# Designing a minibinder against an OmpR-family response regulator

The target was a bacterial response regulator of the OmpR family, part of a two-component signalling system.

Target sequence: MKILLIEDDLLLGESLKEFLESEKNDVDWIIDDREYEYKLLSNEYDIILLDLMLKFNKGEDLLKKIKKLKNTPVIIITAKFDLSDKETCFLLGADDYITKPFEPKELLLRINAVTKRYFDNQNKISISDEIVIDITQQSLFINNELIPLTKKEWELLYVLAKNRGKVVSNECILNYVWQENPVGTESIRTYIKKLREILGKDLIETHKGRGYRLK

Starting binder, 90 residues: MSEEARELLERLEREYRKAVEEGNRPDILVAIVQLTQPLPSPEYREKKRELREILREGGKKDGEERLALYREAWEILKEMYREYQRRKER

Modelled complex:
Amino acid sequence: MKILLIEDDLLLGESLKEFLESEKNDVDWIIDDREYEYKLLSNEYDIILLDLMLKFNKGEDLLKKIKKLKNTPVIIITAKFDLSDKETCFLLGADDYITKPFEPKELLLRINAVTKRYFDNQNKISISDEIVIDITQQSLFINNELIPLTKKEWELLYVLAKNRGKVVSNECILNYVWQENPVGTESIRTYIKKLREILGKDLIETHKGRGYRLK
Amino acid sequence: MSEEARELLERLEREYRKAVEEGNRPDILVAIVQLTQPLPSPEYREKKRELREILREGGKKDGEERLALYREAWEILKEMYREYQRRKER
Repeated sequence: MKILLIEDDLLLGESLKEFLESEKNDVDWIIDDREYEYKLLSNEYDIILLDLMLKFNKGEDLLKKIKKLKNTPVIIITAKFDLSDKETCFLLGADDYITKPFEPKELLLRINAVTKRYFDNQNKISISDEIVIDITQQSLFINNELIPLTKKEWELLYVLAKNRGKVVSNECILNYVWQENPVGTESIRTYIKKLREILGKDLIETHKGRGYRLK
Repeated sequence: MSEEARELLERLEREYRKAVEEGNRPDILVAIVQLTQPLPSPEYREKKRELREILREGGKKDGEERLALYREAWEILKEMYREYQRRKER
């Protein structure tokens, strides 16, 4: 899994990164919580680990801002958490929490539980009455008929659908779909055109200079 | 030190003994580091730096060398908490 870790404590951040990577994850660790927006706009993560005790932002405010930018699930890491704090974080969109000091393997169990909920809670996305995406099968169905997609067509559709209702930046698309093969935004336009031919012209919005949004 | 932190420390001491038997426990590194966060930074900065260096070097090693470094880190952590408790009593 690709994980964004927002933790300003150098010892904890470094040790968590090492532990999570030893469990076969790809971890982006940011120490300076002001870097969160650039990371989220430039990359697609499977889960975000957010320490509430940050140097520059209140963690609750950062959680709200993250949820405005991306649909990525968030686990809160915090030193103390009474019932009021717990309710506030869940109302702001947290998917789980863990209180320090915690068992590191418990964090891994919570990561797996949160990500499993996205697969077990019907990882089918109904874009319309006729158009359904099956994330587990990596498949597009229109009127119950399987529509074949190339790998890049699927990856583009998936990153838009995962962030449905939110603009996915050109940089995020390039990094997710074309990883180590640097191409220009004209390649994105080519694949968006292909998806519009398949889905119809009204579902994918162009946001000039920013990116694309699946309605 | 809270009751939750004391209980975690006792459990971590048991996990440390298991780490000696099992050879490689990146999770014990995380467990040890968490216990330094409640300590006031200016008063314990040098010991935290020493602890970080030991844990970093342990991450580069395997077997008995790694366990010896983690053993040293554990002793530093325990001394930090003993001193913290003594200062609270004054």

The site combined a hydrophobic helical face (Leu10, Leu11, Leu12, Leu16 and Phe19, around Ser15) with the stretch from Lys100 to Lys105. Asp9, Glu14 and Glu18 formed an acidic edge. The binder laid helix 2 across the hydrophobic face, while arginines on helices 3 and 4 met the acidic edge.

All structures and binding outcomes here were predicted by computer rather than measured. Each candidate was made from, and compared with, the best design so far, called the reference.

## Helix 2 and the hydrophobic face

The first candidate, V30T, lowered predicted affinity. The binder's Val30, on helix 2, had rested against the target's Ser15, Leu16, Phe19 and Pro104. Threonine swaps a methyl for a hydroxyl that may have been costly to bury, though no reliable pose emerged to confirm this.

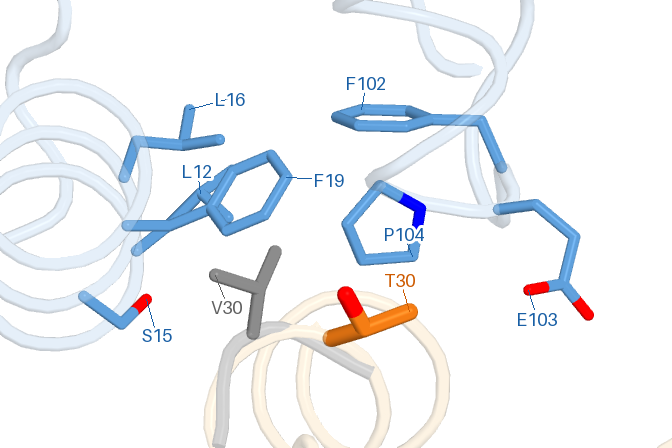
V30T is overlaid on the earlier pose near the target's Phe19 and Pro104, with the old side chain gray, the new one orange and target residues blue. Only one of the repeated predictions is pictured each time, with dashes for its possible hydrogen bonds; the text goes by what most predictions agree on, which may be fewer bonds.

With V30W, predicted affinity stayed about level. The complex could not be modelled confidently, so why a bulky tryptophan matched valine remained unexplained. Valine was retained.

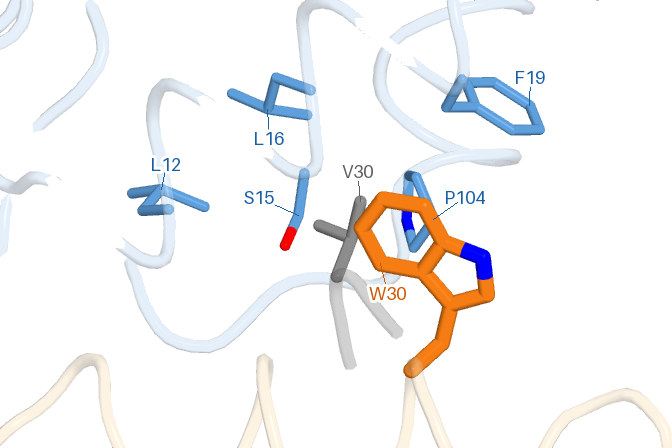
V30W is shown with the target's Leu16, Phe19 and Pro104.

V30Y gave a poorer predicted binder, again with an uncertain pose. Given the tryptophan result, size alone could not account for this. Tyrosine shares a hydroxyl with threonine, and perhaps neither found a partner for it.

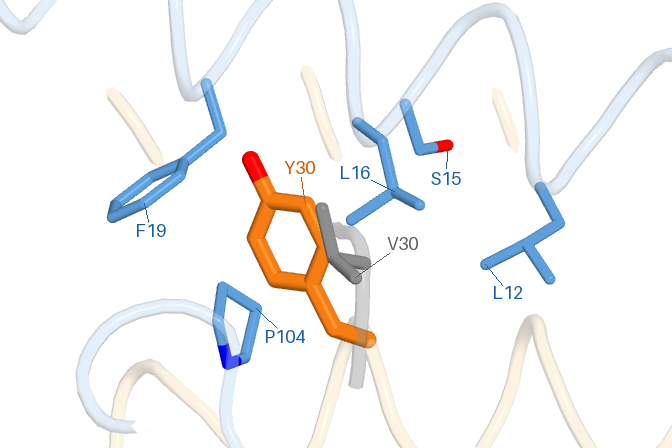
V30Y appears beside the target's Ser15, Phe19 and Pro104.

Predicted affinity fell with L8Y + P26A + L35S + R56D. The binder's Leu8 (helix 1) and Pro26 (helix 2) had touched the target's Pro101 and Phe19 respectively, while Leu35 (helix 2) had no steady partner. On helix 3, aspartate replaced an arginine paired with the target's Glu14. Repulsion was plausible, but the pose was unreliable and no change was isolated.

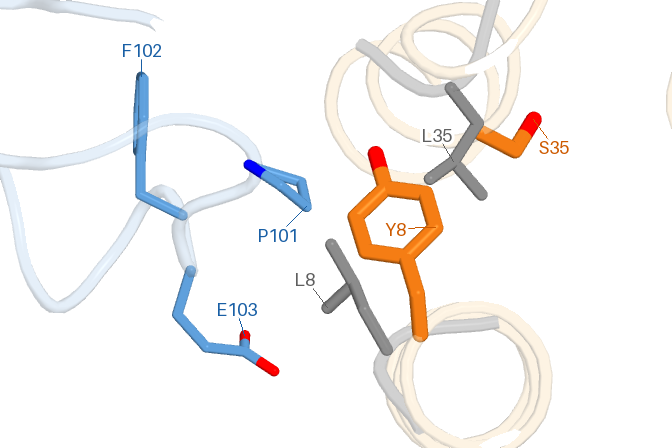
L8Y and L35S are overlaid on the earlier pose near the target's Pro101, Phe102 and Glu103.

V30A raised predicted affinity sharply and became the reference. Ala30 kept the target's Phe19 and Pro104 as partners, and the binder shifted. Its Arg25 left the like-charged target Lys105 for a salt bridge with Glu18, and its Leu29 reached the target's Glu18 and Phe19, although its Asp27 lost contact with Phe19 and Pro104. The small methyl probably let the whole helix settle more favorably.

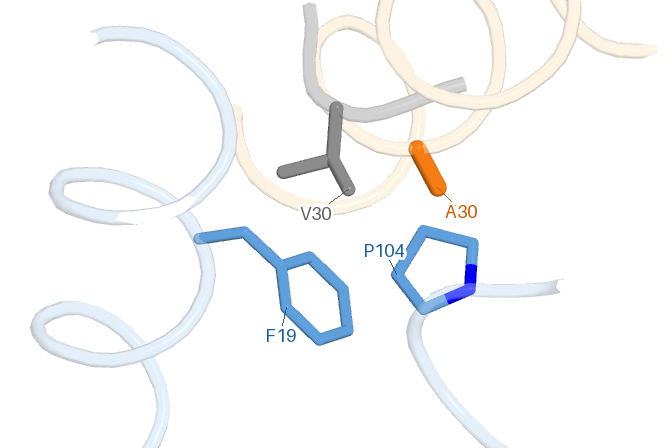
V30A is shown by the target's Phe19 and Pro104, with the old binder overlaid on the new pose.

## Along helices 2 and 3

L29K + A30Y + Q37T + L51V made a far poorer predicted binder, with no dependable pose. On helix 2, it put charge and bulk where Leu29 and Ala30 had met the target's Phe19, and shortened Gln37, which had hydrogen-bonded to the backbone of the target's Phe102. On helix 3, it trimmed Leu51, a partner of the target's Leu11. Any of these could have contributed.

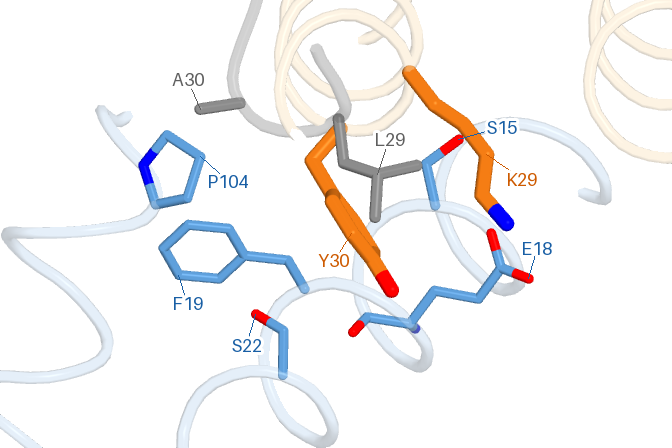
A30Y and L29K are overlaid on the earlier pose near the target's Glu18, Phe19 and Pro104.

Q34E left predicted affinity essentially unchanged and was not kept. On helix 2, Gln34 had lain against the target's Glu103 and Pro104. Glutamate retained the Glu103 contact despite their like charges, and the binder's Arg25 added packing against the target's Glu18. Small gains and losses may have cancelled.

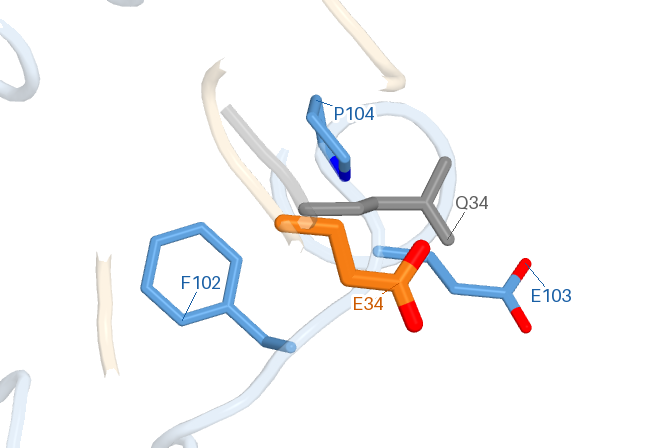
Q34E is shown with the target's Phe102, Glu103 and Pro104.

Predicted affinity fell steeply with L51D. The binder's Leu51 had made a hydrophobic contact with the target's Leu11, and the variant could not be placed reliably. Aspartate is short, charged and costly to strip of water, so this single change suggested that position 51 needed a nonpolar side chain.

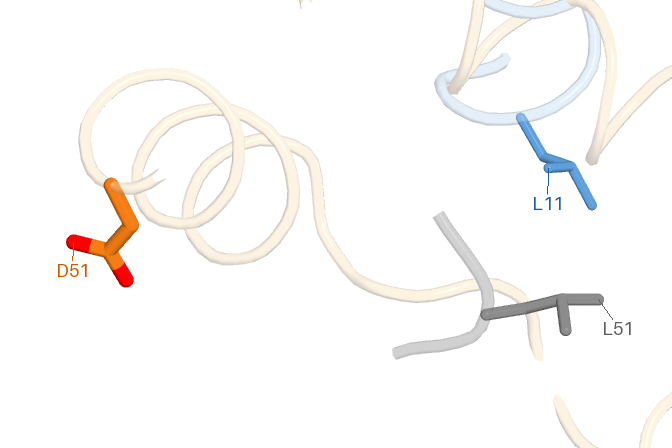
L51D is overlaid on the earlier pose beside the target's Leu11.

P26V + L29M + A30V + Q34N, all on helix 2, produced a much poorer predicted binder. The replaced residues had covered the target from Ser15 and Ser22 across to Pro104, and the new pose was uncertain. Restoring Val30 undid the earlier helpful change, making it a likely but unproven contributor.

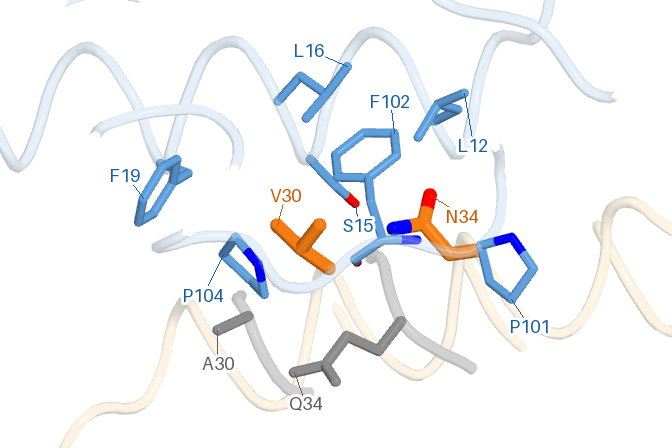
A30V and Q34N appear with the target's Phe19, Phe102 and Pro104.

With L29H, predicted affinity dropped. Histidine hydrogen-bonded to the target's Ser15 and still touched Glu18, but lost leucine's contact with Phe19. Despite new packing elsewhere, the binder also lost salt bridges from its Arg25 and Asp27 to the target's Glu18 and Lys105, and its Ala30 left Pro104. The new hydrogen bond apparently could not repay these losses.

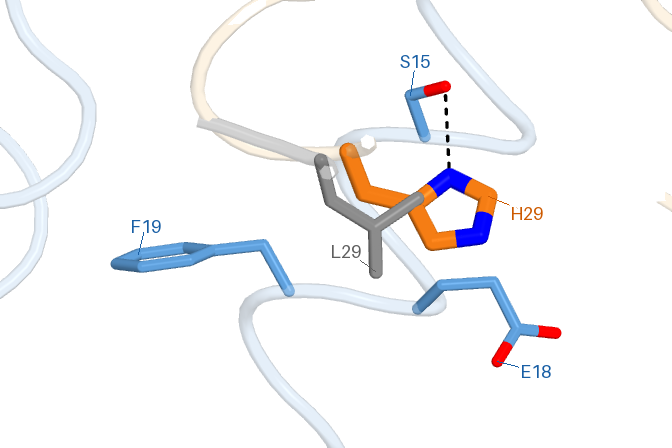
L29H is shown among the target's Ser15, Glu18 and Phe19.

V33G + Q34M + R49I + R56K brought a large fall in predicted affinity. On helix 2, Val33 had nestled among the target's Leu12, Ser15 and Pro104, whereas glycine only grazed Leu12 and Ser15; the binder's Met34 switched to Phe102. On helix 3, Ile49 lost arginine's contact with the target's Leu10, and Lys56 did not preserve the salt bridge to Glu14. Lost packing and lost charge pairing probably both mattered.

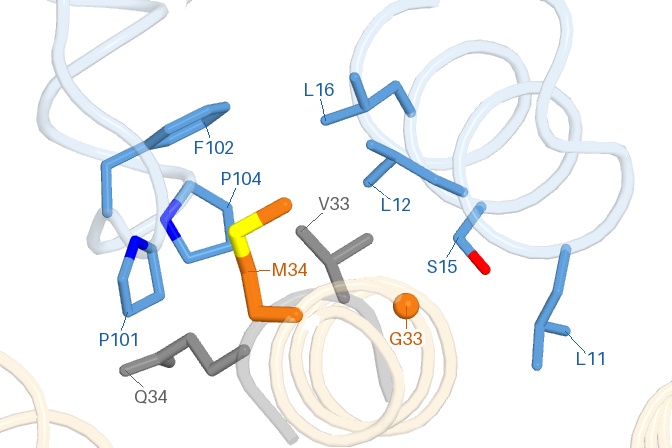
Q34M and V33G appear with the target's Leu12, Ser15 and Phe102.

## The center and flanks of the interface

L67E made no appreciable difference to predicted affinity and was not adopted. Neither side chain at this helix 4 position steadily touched the target, which probably explained the tolerance. Elsewhere, the binder's Arg25 gained packing with the target's Glu18, while its Leu29 slipped off Phe19.

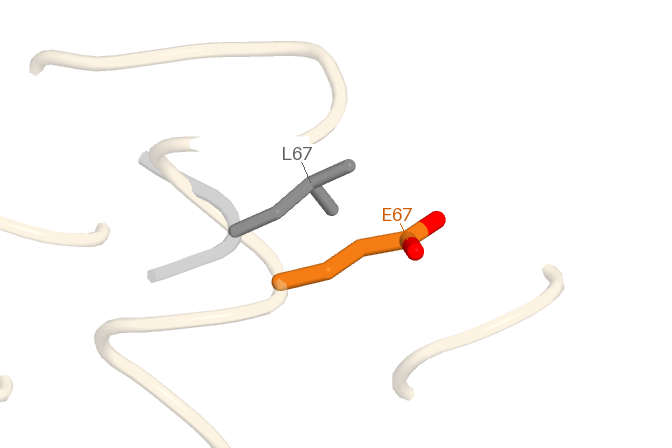
L67E is shown with no target residue near enough to draw.

A30G + V33Y + R49V + R52S was a far poorer predicted binder and lacked a trustworthy pose. Glycine removed the methyl facing the target's Phe19 and Pro104, and tyrosine may have crowded the space held by Val33. The replaced helix 3 arginines had touched the target's Leu10, with Arg52 also pairing with Glu14. These effects could not be separated.

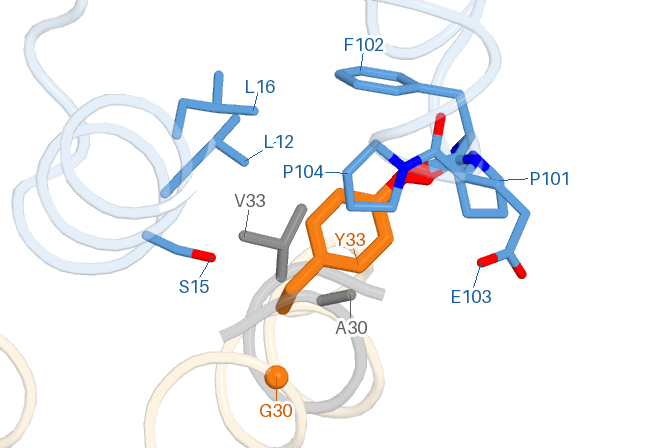
V33Y and A30G are shown near the target's Leu12, Leu16 and Pro104.

Predicted affinity rose with P26S + P38Y + L51F + R52A, which became the reference. On helix 2, Ser26 traded proline's contact with the target's Ser22 for Phe19 and a hydrogen bond to Glu23. The binder's Tyr38 reached the target's Pro101, where Pro38 had had no steady partner. On helix 3, Phe51 stayed against the target's Leu11, and Ala52 still touched Leu10 and Glu14 without the salt bridge.

The binder's Leu39 also gained the target's Leu11, and its Leu55 gained Glu14 and Glu18, while its Lys48 and Arg49 lost Asp9 and Leu10 respectively. Broader packing may have outweighed the lost salt bridges, but no single change could be credited.

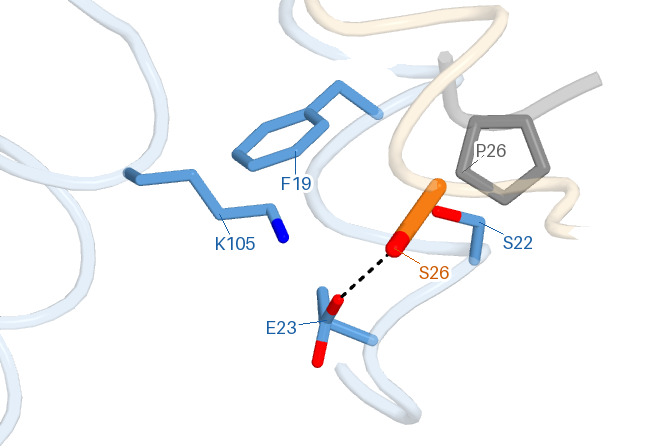
P26S is shown with the target's Phe19, Ser22 and Glu23.

With R25I + S26E + A30D + L55F, predicted affinity held roughly steady, and the reference stood. Ile25 gave up the salt bridge to the target's Glu18, and Glu26 sat near the like-charged Glu23 without serine's hydrogen bond. In apparent compensation, the binder's Asp30 hydrogen-bonded to the backbone of the target's Lys105, and its Arg66 and Tyr70 engaged Glu18. Phe55, on helix 3, kept leucine's partners. Position 30 thus seemed able to accept a polar group that found a partner, at least in this combination.

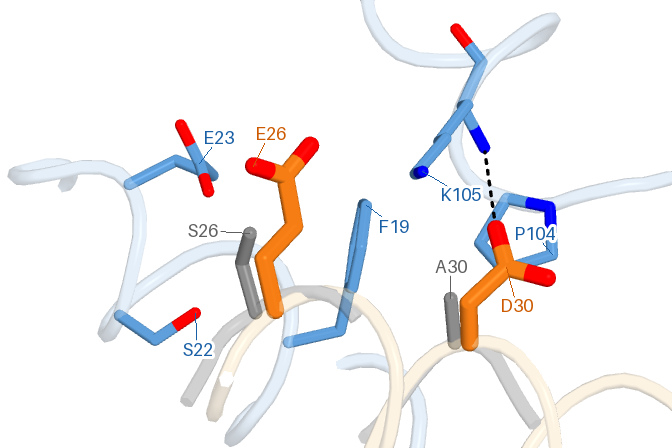
S26E and A30D appear beside the target's Glu23, Pro104 and Lys105.

L29R + I32M + T36F + M80I sent predicted affinity far lower. On helix 2, Leu29 had lain against the target's Glu18 and Phe19, and Ile32 had only brushed Ser15. The binder's Thr36 (helix 2) and Met80 (helix 4) had both met the target's Leu11. Charge near Phe19 or crowding near Leu11 may have hurt, but the pose was too uncertain to tell.

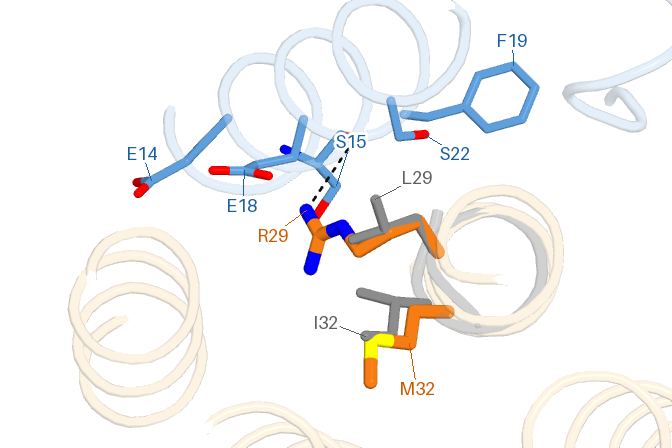
L29R and I32M are shown near the target's Ser15, Glu18 and Phe19.

## The interface as a whole

The best design carried P26S + V30A + P38Y + L51F + R52A. It was a far better predicted binder than the start, with a confidently modelled interface.

Final sequence: MSEEARELLERLEREYRKAVEEGNRSDILAAIVQLTQYLPSPEYREKKREFAEILREGGKKDGEERLALYREAWEILKEMYREYQRRKER

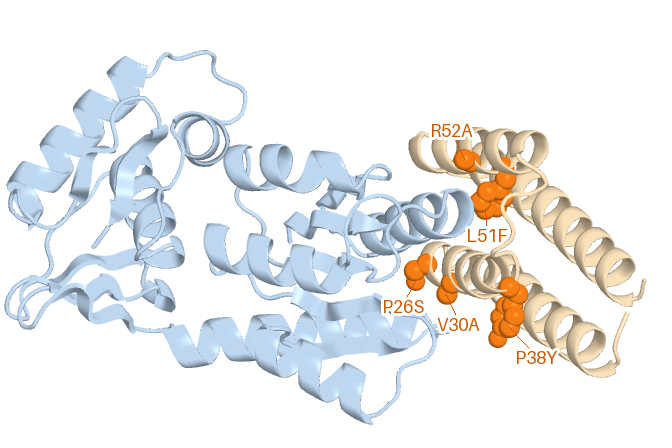
The final complex is shown with the target pale blue, the binder pale orange and side chains that differ from the start as orange spheres.

The predictions favored a binder whose helix 2 fitted closely over the target's Phe19 and Pro104, with a small alanine at position 30 and nonpolar Leu29 and Val33 alongside. They also favored leucine or phenylalanine at binder position 51, against the target's Leu11. Around this core, the best model paired the binder's Arg25, Asp27 and Arg56 with the target's Glu18, Lys105 and Glu14. Its Ser26 and Gln37 hydrogen-bonded to the target's Glu23 and Phe102 backbone, and its Tyr38 covered Pro101, though none of these outer positions was tested alone.

Glutamate was tolerated at binder positions 34 and 67. The predictions disfavored aspartate at 51, histidine at 29, and threonine or tyrosine at 30, where even valine fell far short of alanine.